How does a protein grip a largely helical surface where greasy side chains lie among charged ones? It has to cover the hydrocarbon while giving the polar groups acceptable partners. That is the problem posed by this site on the competence protein ComFB from Paenibacillaceae.

Here is the target: MVRNLMEEIVKQCLDEMMGAQESLKGCDVKTQDDIMAIALNSLPPKYVSSLQGEMFIKAQAQQMKPEVYRELSLAAEKVLNYSRKSEFQQPSE

And here is our starting nanobody: QVQLVESGGGLVQAGGSLRLSCAASGFTGNPLTSYWYRQAPGKEREWVAAIFSFPDLTEYADSVKGRFTISRDNAKNTVYLQMNSLKPEDTAVYYCYVFFRRGYWGQGTQVTVSA

This is the structural model for those sequences.
């Protein structure tokens, strides 16, 4: 089964940031999903179809984290700012 | 209520240095991101520098790379912009923008670089 491992890496990084960053503390699931969607659209996908492919990408995950954290930070700004400034507008896709 | 107050601007000769400060009040904790922008007369506001708390990364506009350094002192809740080798083209009002749960702008500080 083909899947994008970047989804798991992004989720893990967001959880770490929410635990460490007061700015993101208490974000609900909808907000987290919006943040992840924006970040994932700005990151290269990591498609895998085998256990060996999965192990290869996971071995490289630590090196990918700085870029993932950066994109998550930018995504969080978009989601949290837009949600507060305009309740009649959707966050940027 | 959150307030950002920039300071450290002024008049300086080309080749000189200034350090801008952006002191935040009304919250405690690390901002997710902090930025410096500038706006010259008759021009649009442009991004100058960014500092991220995660992954502790700094970024710069091409026009200031190697001359400007953004930094943050979390104990003082203050963001700095060290500006070296200043040029007349750096003349602008400098604004800080800090994101802590939402974004906040400072009022700006004037930097004027004479030939």
């Amino acid at each position: 089964m083909v899947r994008n491992l970047m989804e798991e890496i992004v989720k893990q990084c967001l959880d770490e940031m929410m635990g460490a960053q007061e700015s993101l503390k208490g974000c609900d699931v909808k907000t987290q999903d919006d943040i992840m969607a924006i970040a994932l659209n700005s990151l290269p996908p990591k498609y895998v179809s085998s256990l060996q492919g999965e192990m290869f990408i996971k071995a490289q995950a630590q090196q990918m984290k700085p870029e993932v954290y950066r994109e998550l930070s930018l995504a969080a700004e978009k989601v949290l700012n837009y949600s507060r400034k305009s309740e009649f507008q959707q966050p940027s896709e | 209520q959150v307030q950002l107050v920039e300071s450290g601007g002024g008049l300086v000769q080309a080749g000189g240095s200034l350090r801008l400060s952006c002191a935040a009040s009304g919250f405690t904790g690390n901002p997710l991101t902090s930025y410096w922008y500038r706006q010259a007369p008759g021009k649009e506001r442009e991004w100058v520098a960014a500092i991220f708390s995660f992954p502790d990364l700094t970024e710069y506009a091409d026009s200031v790379k190697g001359r400007f350094t953004i930094s943050r002192d979390n104990a003082k809740n203050t963001v700095y912009l060290q500006m070296n080798s200043l040029k007349p083209e750096d003349t602008a009002v400098y604004y800080c923008y800090v994101f802590f749960r939402r974004g906040y702008w400072g009022q700006g500080t004037q930097v004027t670089v004479s030939a």

Structures and outcomes alike come from computer predictions, and nothing is measured. Numbering runs sequentially along each chain, without an antibody scheme. We mutate only the binder, mostly in its loops CDR1, CDR2 and CDR3, and compare each design with the best so far, the reference.

## Design 1: Thr33 and Arg101

With tryptophan in place of Thr33 and tyrosine in place of Arg101, we get a far weaker predicted binder. In the reference, Thr33 in CDR1 hydrogen-bonds to the target's Glu77, and Arg101 in CDR3 forms a salt bridge with its Glu22. The variant has no reliable placement, so we cannot say which mutation matters.

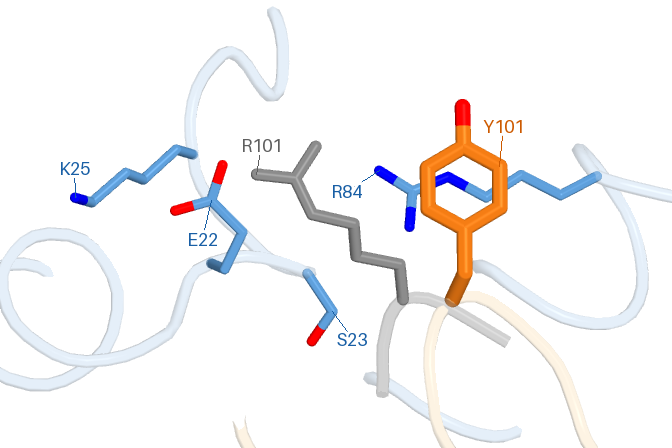
Tyrosine in place of Arg101 near target Glu22 and Ser23, with the old side chain gray, the new orange and target residues blue. In every panel, a dashed line is a polar contact in that particular model; the text counts only contacts that most of the models share.

## Design 2: Pro31 and Arg102

Aspartate in place of Pro31, with lysine in place of Arg102, leaves the binder much weaker in the prediction. Pro31 in CDR1 only grazes the target, while Arg102 in CDR3 lies against target Arg84. No dependable complex emerges, and these modest contacts don't explain why.

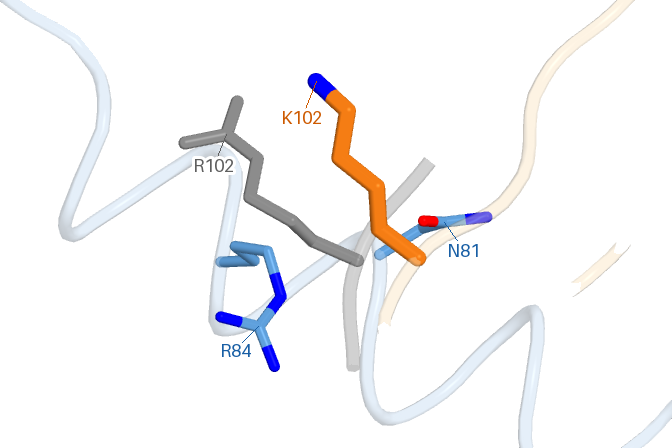
Lysine in place of Arg102, with target Asn81 and Arg84.

## Design 3: Leu32 and Pro55

Together, phenylalanine in place of Leu32 and isoleucine in place of Pro55 appear strongly to disfavor predicted binding. Leu32 in CDR1 nestles against target Gln21, Leu24 and Ser73, and Pro55 in CDR2 against Pro66 and Tyr69. Larger side chains may crowd these spots, but the variant's position is too uncertain to tell.

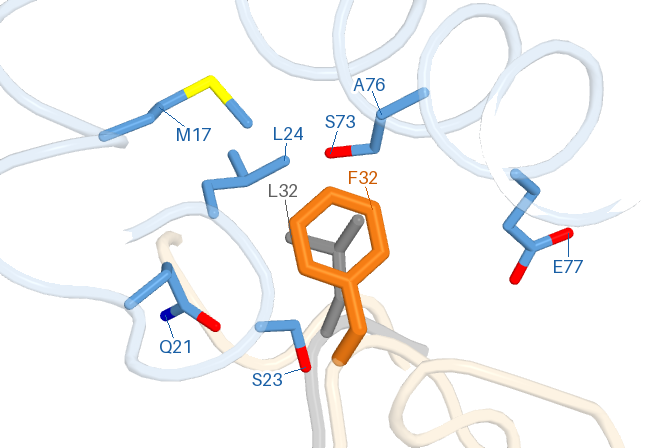
Phenylalanine in place of Leu32, near target Gln21, Leu24 and Ser73.

## Design 4: Phe52, Phe54 and Gly103

Glutamine in place of each of Phe52, Phe54 and Gly103 greatly weakens the modelled association, leaving no trustworthy arrangement. The CDR2 rings normally cover a patch including target Met17, Tyr69 and Leu74, and the backbone of Gly103 in CDR3 hydrogen-bonds to target Asn81. Polar amides are plausibly poor cover for that patch.

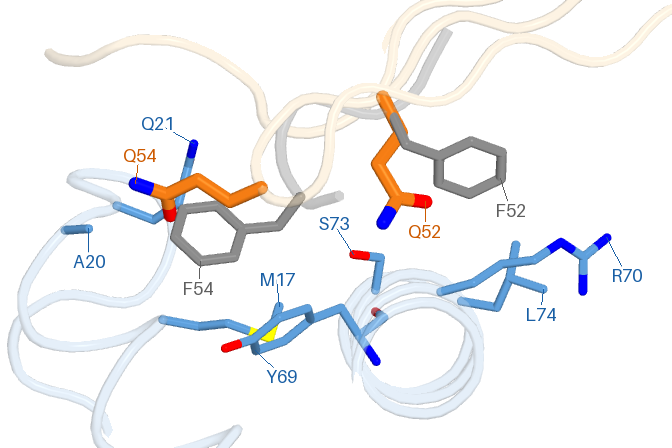
Glutamine in place of Phe54 and Phe52, laid onto the earlier pose beside target Met17, Tyr69 and Leu74.

## Design 5: Pro55

Put glycine in place of Pro55, and the binder is expected to bind about as before. Packing on target Pro66 goes, Tyr69 is only brushed, and binder Phe54 loses its backbone hydrogen bond to target Ser73. The proline's contacts seem dispensable, but with no gain we keep the reference.

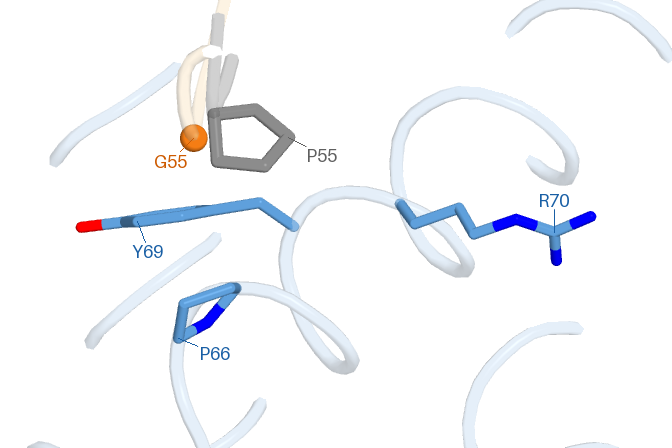
Glycine in place of Pro55, with target Pro66, Tyr69 and Arg70.

## Design 6: Pro31

With arginine in place of Pro31, the binder is predicted to fall far below the reference and finds no convincing position. Proline hardly reaches target Gln21 and Ser23, so lost contact is an unlikely cause. Since the design containing aspartate here also suffers, perhaps proline's rigid ring shapes CDR1.

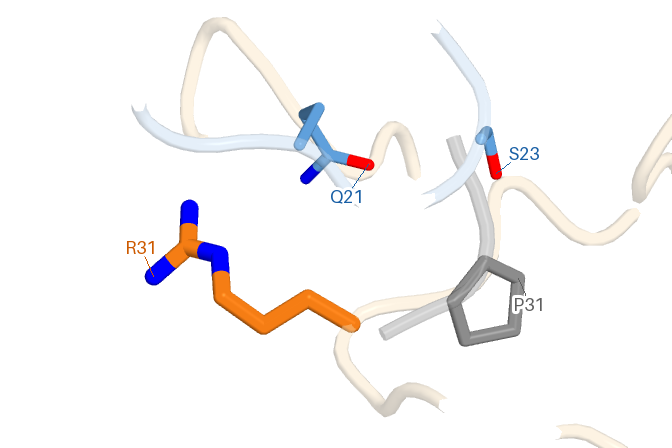
Arginine in place of Pro31, laid onto the earlier pose near target Gln21 and Ser23.

## Design 7: Leu32 and Pro55

Serine in place of Leu32 and arginine in place of Pro55 give a much weaker predicted binder. The whole nanobody docks differently. Ser32 merely skims target Leu74, while Arg55 hydrogen-bonds to the backbone of target Ser23 and approaches Arg84, another positive charge. Either mutation could drive the shift.

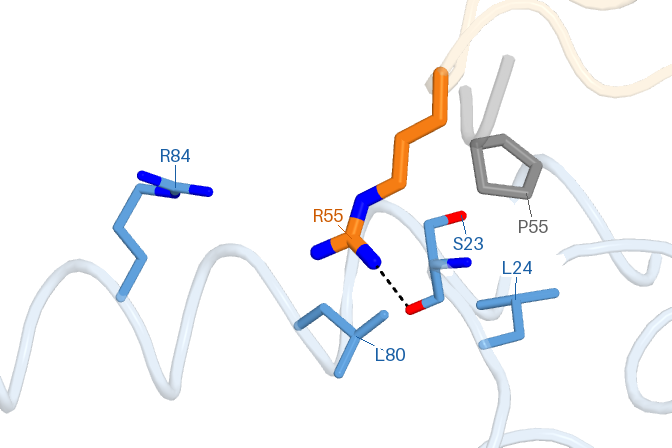
Arginine in place of Pro55 near target Ser23 and Arg84, with the old binder laid onto the new pose.

## Design 8: Phe100

Asparagine in place of Phe100, in CDR3, leaves an about equally good binder in the model. The ring's packing on target Glu22 gives way to a faint touch on Ser23, and binder Phe54 again loses its backbone hydrogen bond. The ring apparently adds little in this setting, and the reference stands.

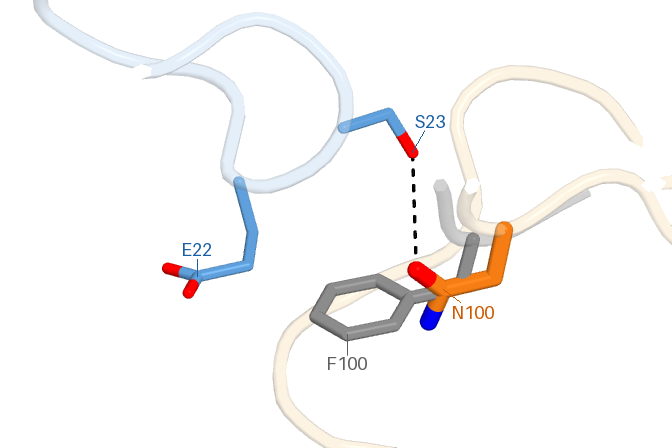
Asparagine in place of Phe100, beside target Glu22 and Ser23.

## Design 9: Phe52

On its own, proline in place of Phe52 appears to disfavor predicted binding sharply. Phenylalanine spans target Arg70, Ser73 and Leu74, and the variant has no credible docking. Proline offers less surface and constrains the backbone, and either could be responsible.

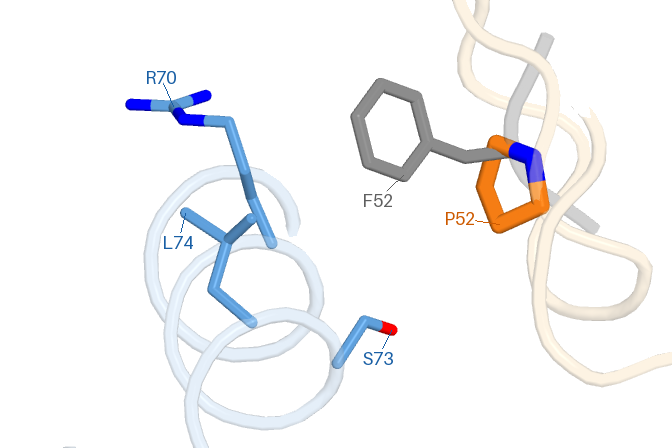
Proline in place of Phe52, with target Arg70, Ser73 and Leu74.

## Design 10: Phe54

Methionine in place of Phe54 strengthens the modelled association. It gives up target Ala20 but keeps Met17, Gln21, Tyr69 and the backbone hydrogen bond to Ser73. Next door, binder Ser53 gains a hydrogen bond to target Gln21, and Pro55 now rests on target Arg70. A flexible, still hydrophobic chain may let CDR2 settle better. This becomes the reference.

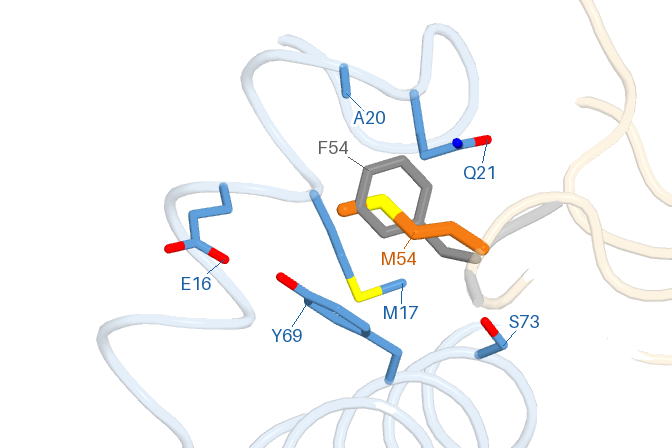
Methionine in place of Phe54, among target Met17, Ala20, Gln21 and Tyr69.

## Design 11: Tyr35 and Tyr104

Add lysine in place of Tyr35 and tryptophan in place of Tyr104, and the binder is expected to bind more readily. In CDR1, tyrosine's hydrogen bond and packing with target Glu77 become a salt bridge. Neither residue at 104, in CDR3, makes steady contact, though binder Phe99 gains target Ser23. The charge pairing is the likelier explanation, but it isn't isolated. We carry both forward.

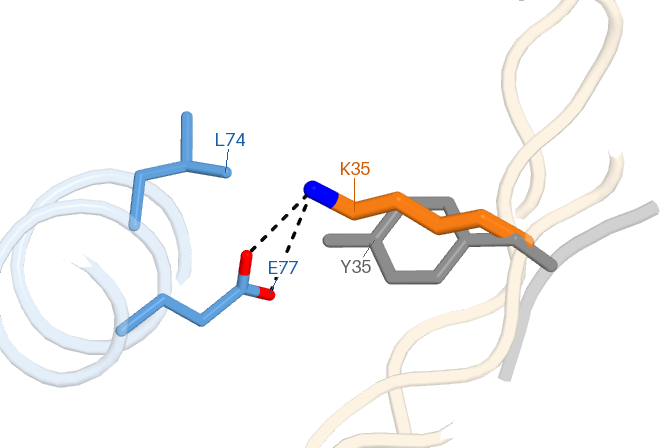
Lysine in place of Tyr35, with target Leu74 and Glu77.

## Design 12: Phe99 and Gly103

With glycine in place of Phe99 and alanine in place of Gly103, the binder is predicted to underperform badly. The CDR3 ring's broad packing on target Ser23, Glu77, Leu80 and Asn81 all but vanishes, and position 103 loses its backbone hydrogen bond to target Asn81. Both losses could contribute.

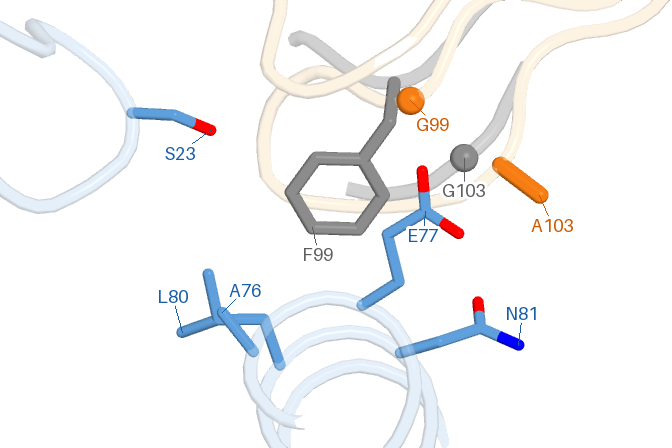
Glycine in place of Phe99 and alanine in place of Gly103, near target Glu77, Leu80 and Asn81.

## Design 13: Phe100

Tyrosine in place of Phe100 makes about as effective a predicted binder as the reference. Either ring lies against target Glu22, so the hydroxyl seems to add little, although binder Arg101 loses its salt bridge to that glutamate. We don't adopt it.

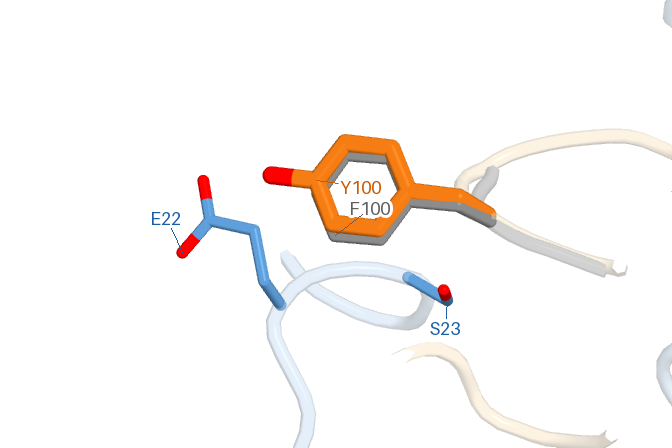
Tyrosine in place of Phe100, beside target Glu22 and Ser23.

## Design 14: Asn30, Phe100 and Arg102

Aspartate in place of Asn30, with tyrosine in place of both Phe100 and Arg102, leaves a stronger predicted binder. Position 30 in CDR1 still only brushes target Gln21, and Tyr100 stays on Glu22. Where Arg102 by now leans on target Phe88, tyrosine spreads across Asn81, Arg84, Lys85 and Phe88. Binder Arg101 switches its salt bridge from target Glu22 to Glu87 and also meets Phe88.

A neutral ring plausibly suits this positively charged stretch better than arginine does, though no design tests that alone. All three mutations join the reference.

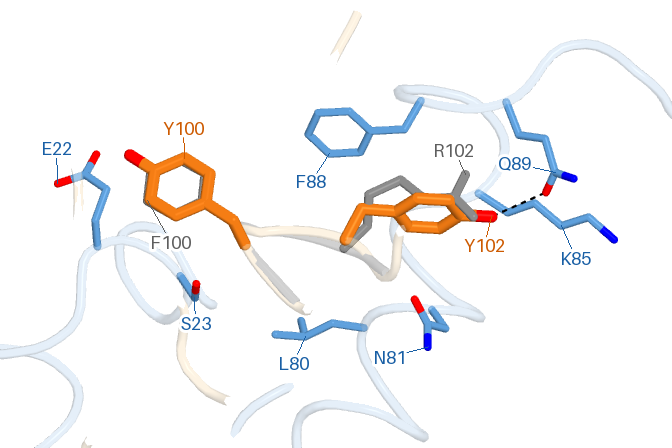
Tyrosine in place of Arg102 and Phe100, with target Glu22, Asn81, Lys85 and Phe88.

## Design 15: Tyr100

By itself, serine in place of Tyr100 appears to disfavor predicted binding heavily. It trades packing on target Glu22 for a hydrogen bond to Ser23. Binder Thr33 and Phe99 lose some packing, and Arg101 loses a backbone hydrogen bond to target Arg84. Asparagine was tolerated earlier, so perhaps serine is too small, or the remodelled loop now depends on the ring.

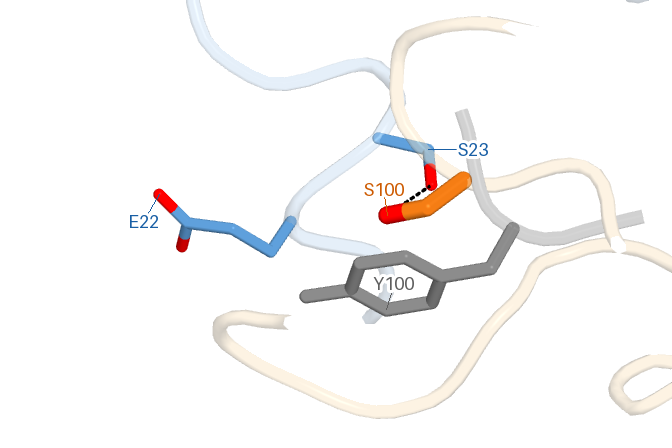
Serine in place of Tyr100, beside target Glu22 and Ser23.

## Design 16: Met54, Tyr100 and Tyr102

Phenylalanine in place of both Met54 and Tyr100, with arginine in place of Tyr102, greatly weakens the modelled association. Phe54 regains target Ala20, but Arg102 scarcely reaches Asn81, Arg84 and Lys85, and binder Arg101 swings from target Glu87 back to Glu22. That fits our reading of Met54 and Tyr102, without separating them.

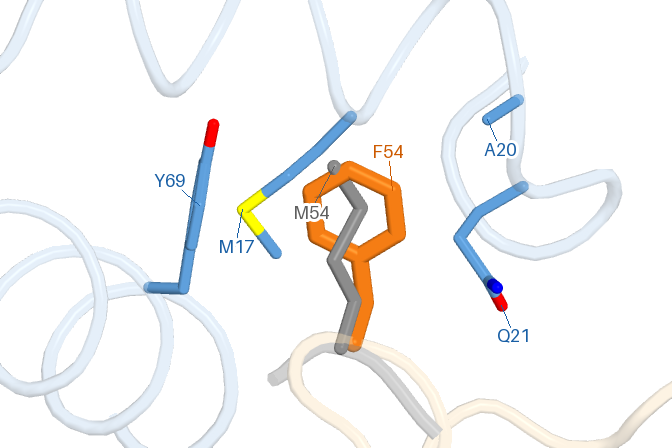
Phenylalanine in place of Met54, among target Met17, Ala20, Gln21 and Tyr69.

## Design 17: Phe52, Leu57 and Tyr102

With tyrosine in place of Phe52 and glutamate in place of both Leu57 and Tyr102, the binder is expected to bind far less readily. Tyr52 loses target Ser73, and Glu57 in CDR2 gives up leucine's packing on Arg70. Of tyrosine's partners, Glu102 keeps only target Arg84. Neither glutamate forms a salt bridge, so nearby opposite charge seems a poor substitute for packing.

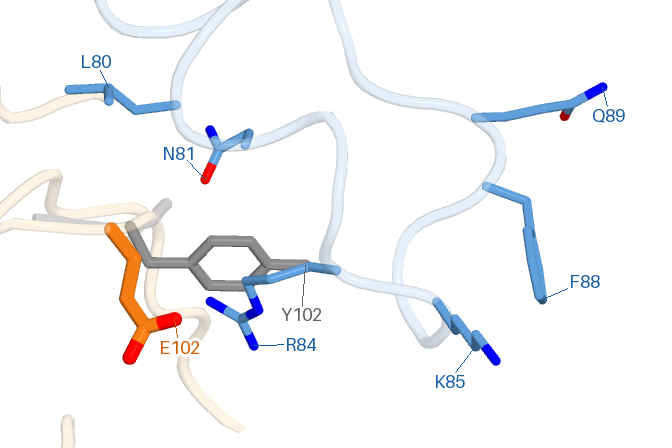
Glutamate in place of Tyr102, near target Asn81, Arg84, Lys85 and Phe88.

## Design 18: Leu32

With glycine in place of Leu32, the binder is predicted to trail the reference by a wide margin. Packing on target Gln21 and Ser73 fades, binder Thr33 lets go of target Glu77, and Met54 slips off Gln21. Leucine seems to brace its neighbors as well as fill space.

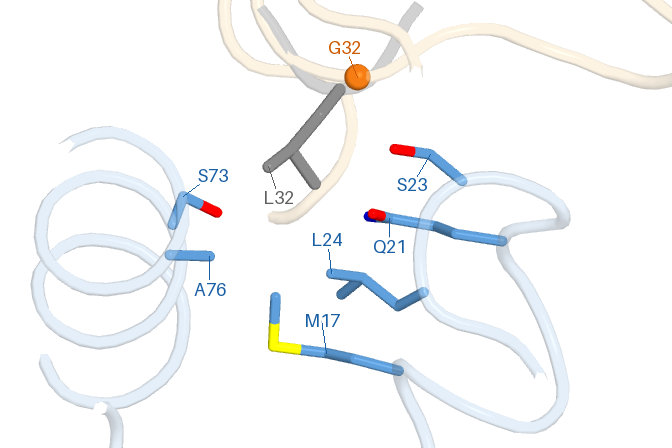
Glycine in place of Leu32, near target Gln21, Leu24 and Ser73.

## Design 19: Ser53, Pro55 and Trp104

Threonine in place of Ser53, tyrosine in place of Pro55 and leucine in place of Trp104 make a far weaker predicted binder. Thr53 loses the hydrogen bond to target Gln21, and Tyr55 gains one to Gln62 but leaves Arg70. Leu104 hardly meets target Phe88, on which tryptophan has come to rest. Binder Met54 also loses its backbone hydrogen bond. With losses so scattered, we cannot single out a cause.

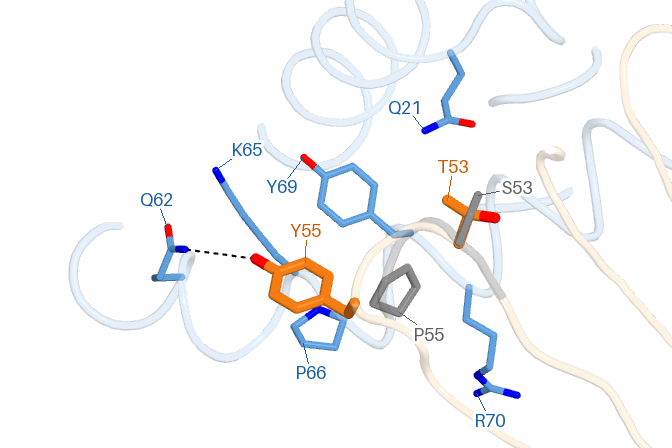
Tyrosine in place of Pro55 and threonine in place of Ser53, with target Gln21, Gln62, Pro66 and Tyr69.

## What this target wants

The best overall is design 14, carrying Asp30, Lys35, Met54, Tyr100, Tyr102 and Trp104. Its interface is confidently modelled, and its predicted binding is far better than the starting nanobody's.

Here is its sequence: QVQLVESGGGLVQAGGSLRLSCAASGFTGDPLTSKWYRQAPGKEREWVAAIFSMPDLTEYADSVKGRFTISRDNAKNTVYLQMNSLKPEDTAVYYCYVFYRYGWWGQGTQVTVSA

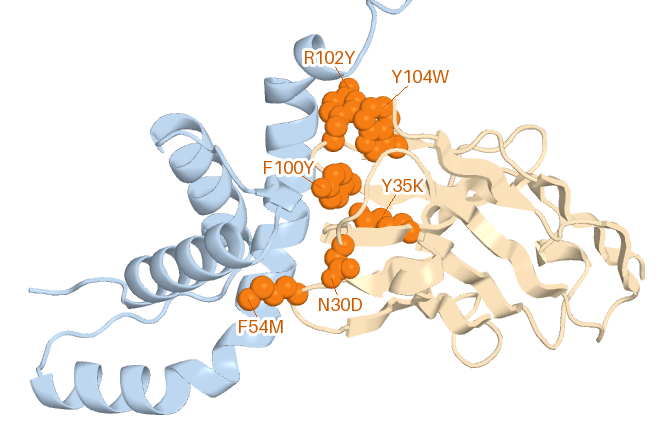
The final complex, with the target pale blue, the binder pale orange and side chains that differ from the start as orange spheres.

The predictions favor a hydrophobic center, with binder Leu32, Phe52 and flexible Met54 covering the target around Met17, Gln21, Ser73 and Leu74. They favor polar and positive partners for target Glu77, here Thr33 and Lys35, while binder Leu57 and Glu59 meet target Arg70. In CDR3, they favor rings: Phe99 on target Leu80, Tyr100 on Glu22, and Tyr102 and Trp104 toward Phe88, with binder Arg101 pairing with target Glu87. Several of these preferences rest on combined mutations and remain tentative.

The clearest things to avoid are glycine at binder position 32, proline at 52, arginine at 31 and, in the final loop, serine at 100. More tentatively, the predictions favor keeping Gly103, keeping position 55 small, and not trading a well-packed side chain for a charge just because an opposite one lies nearby.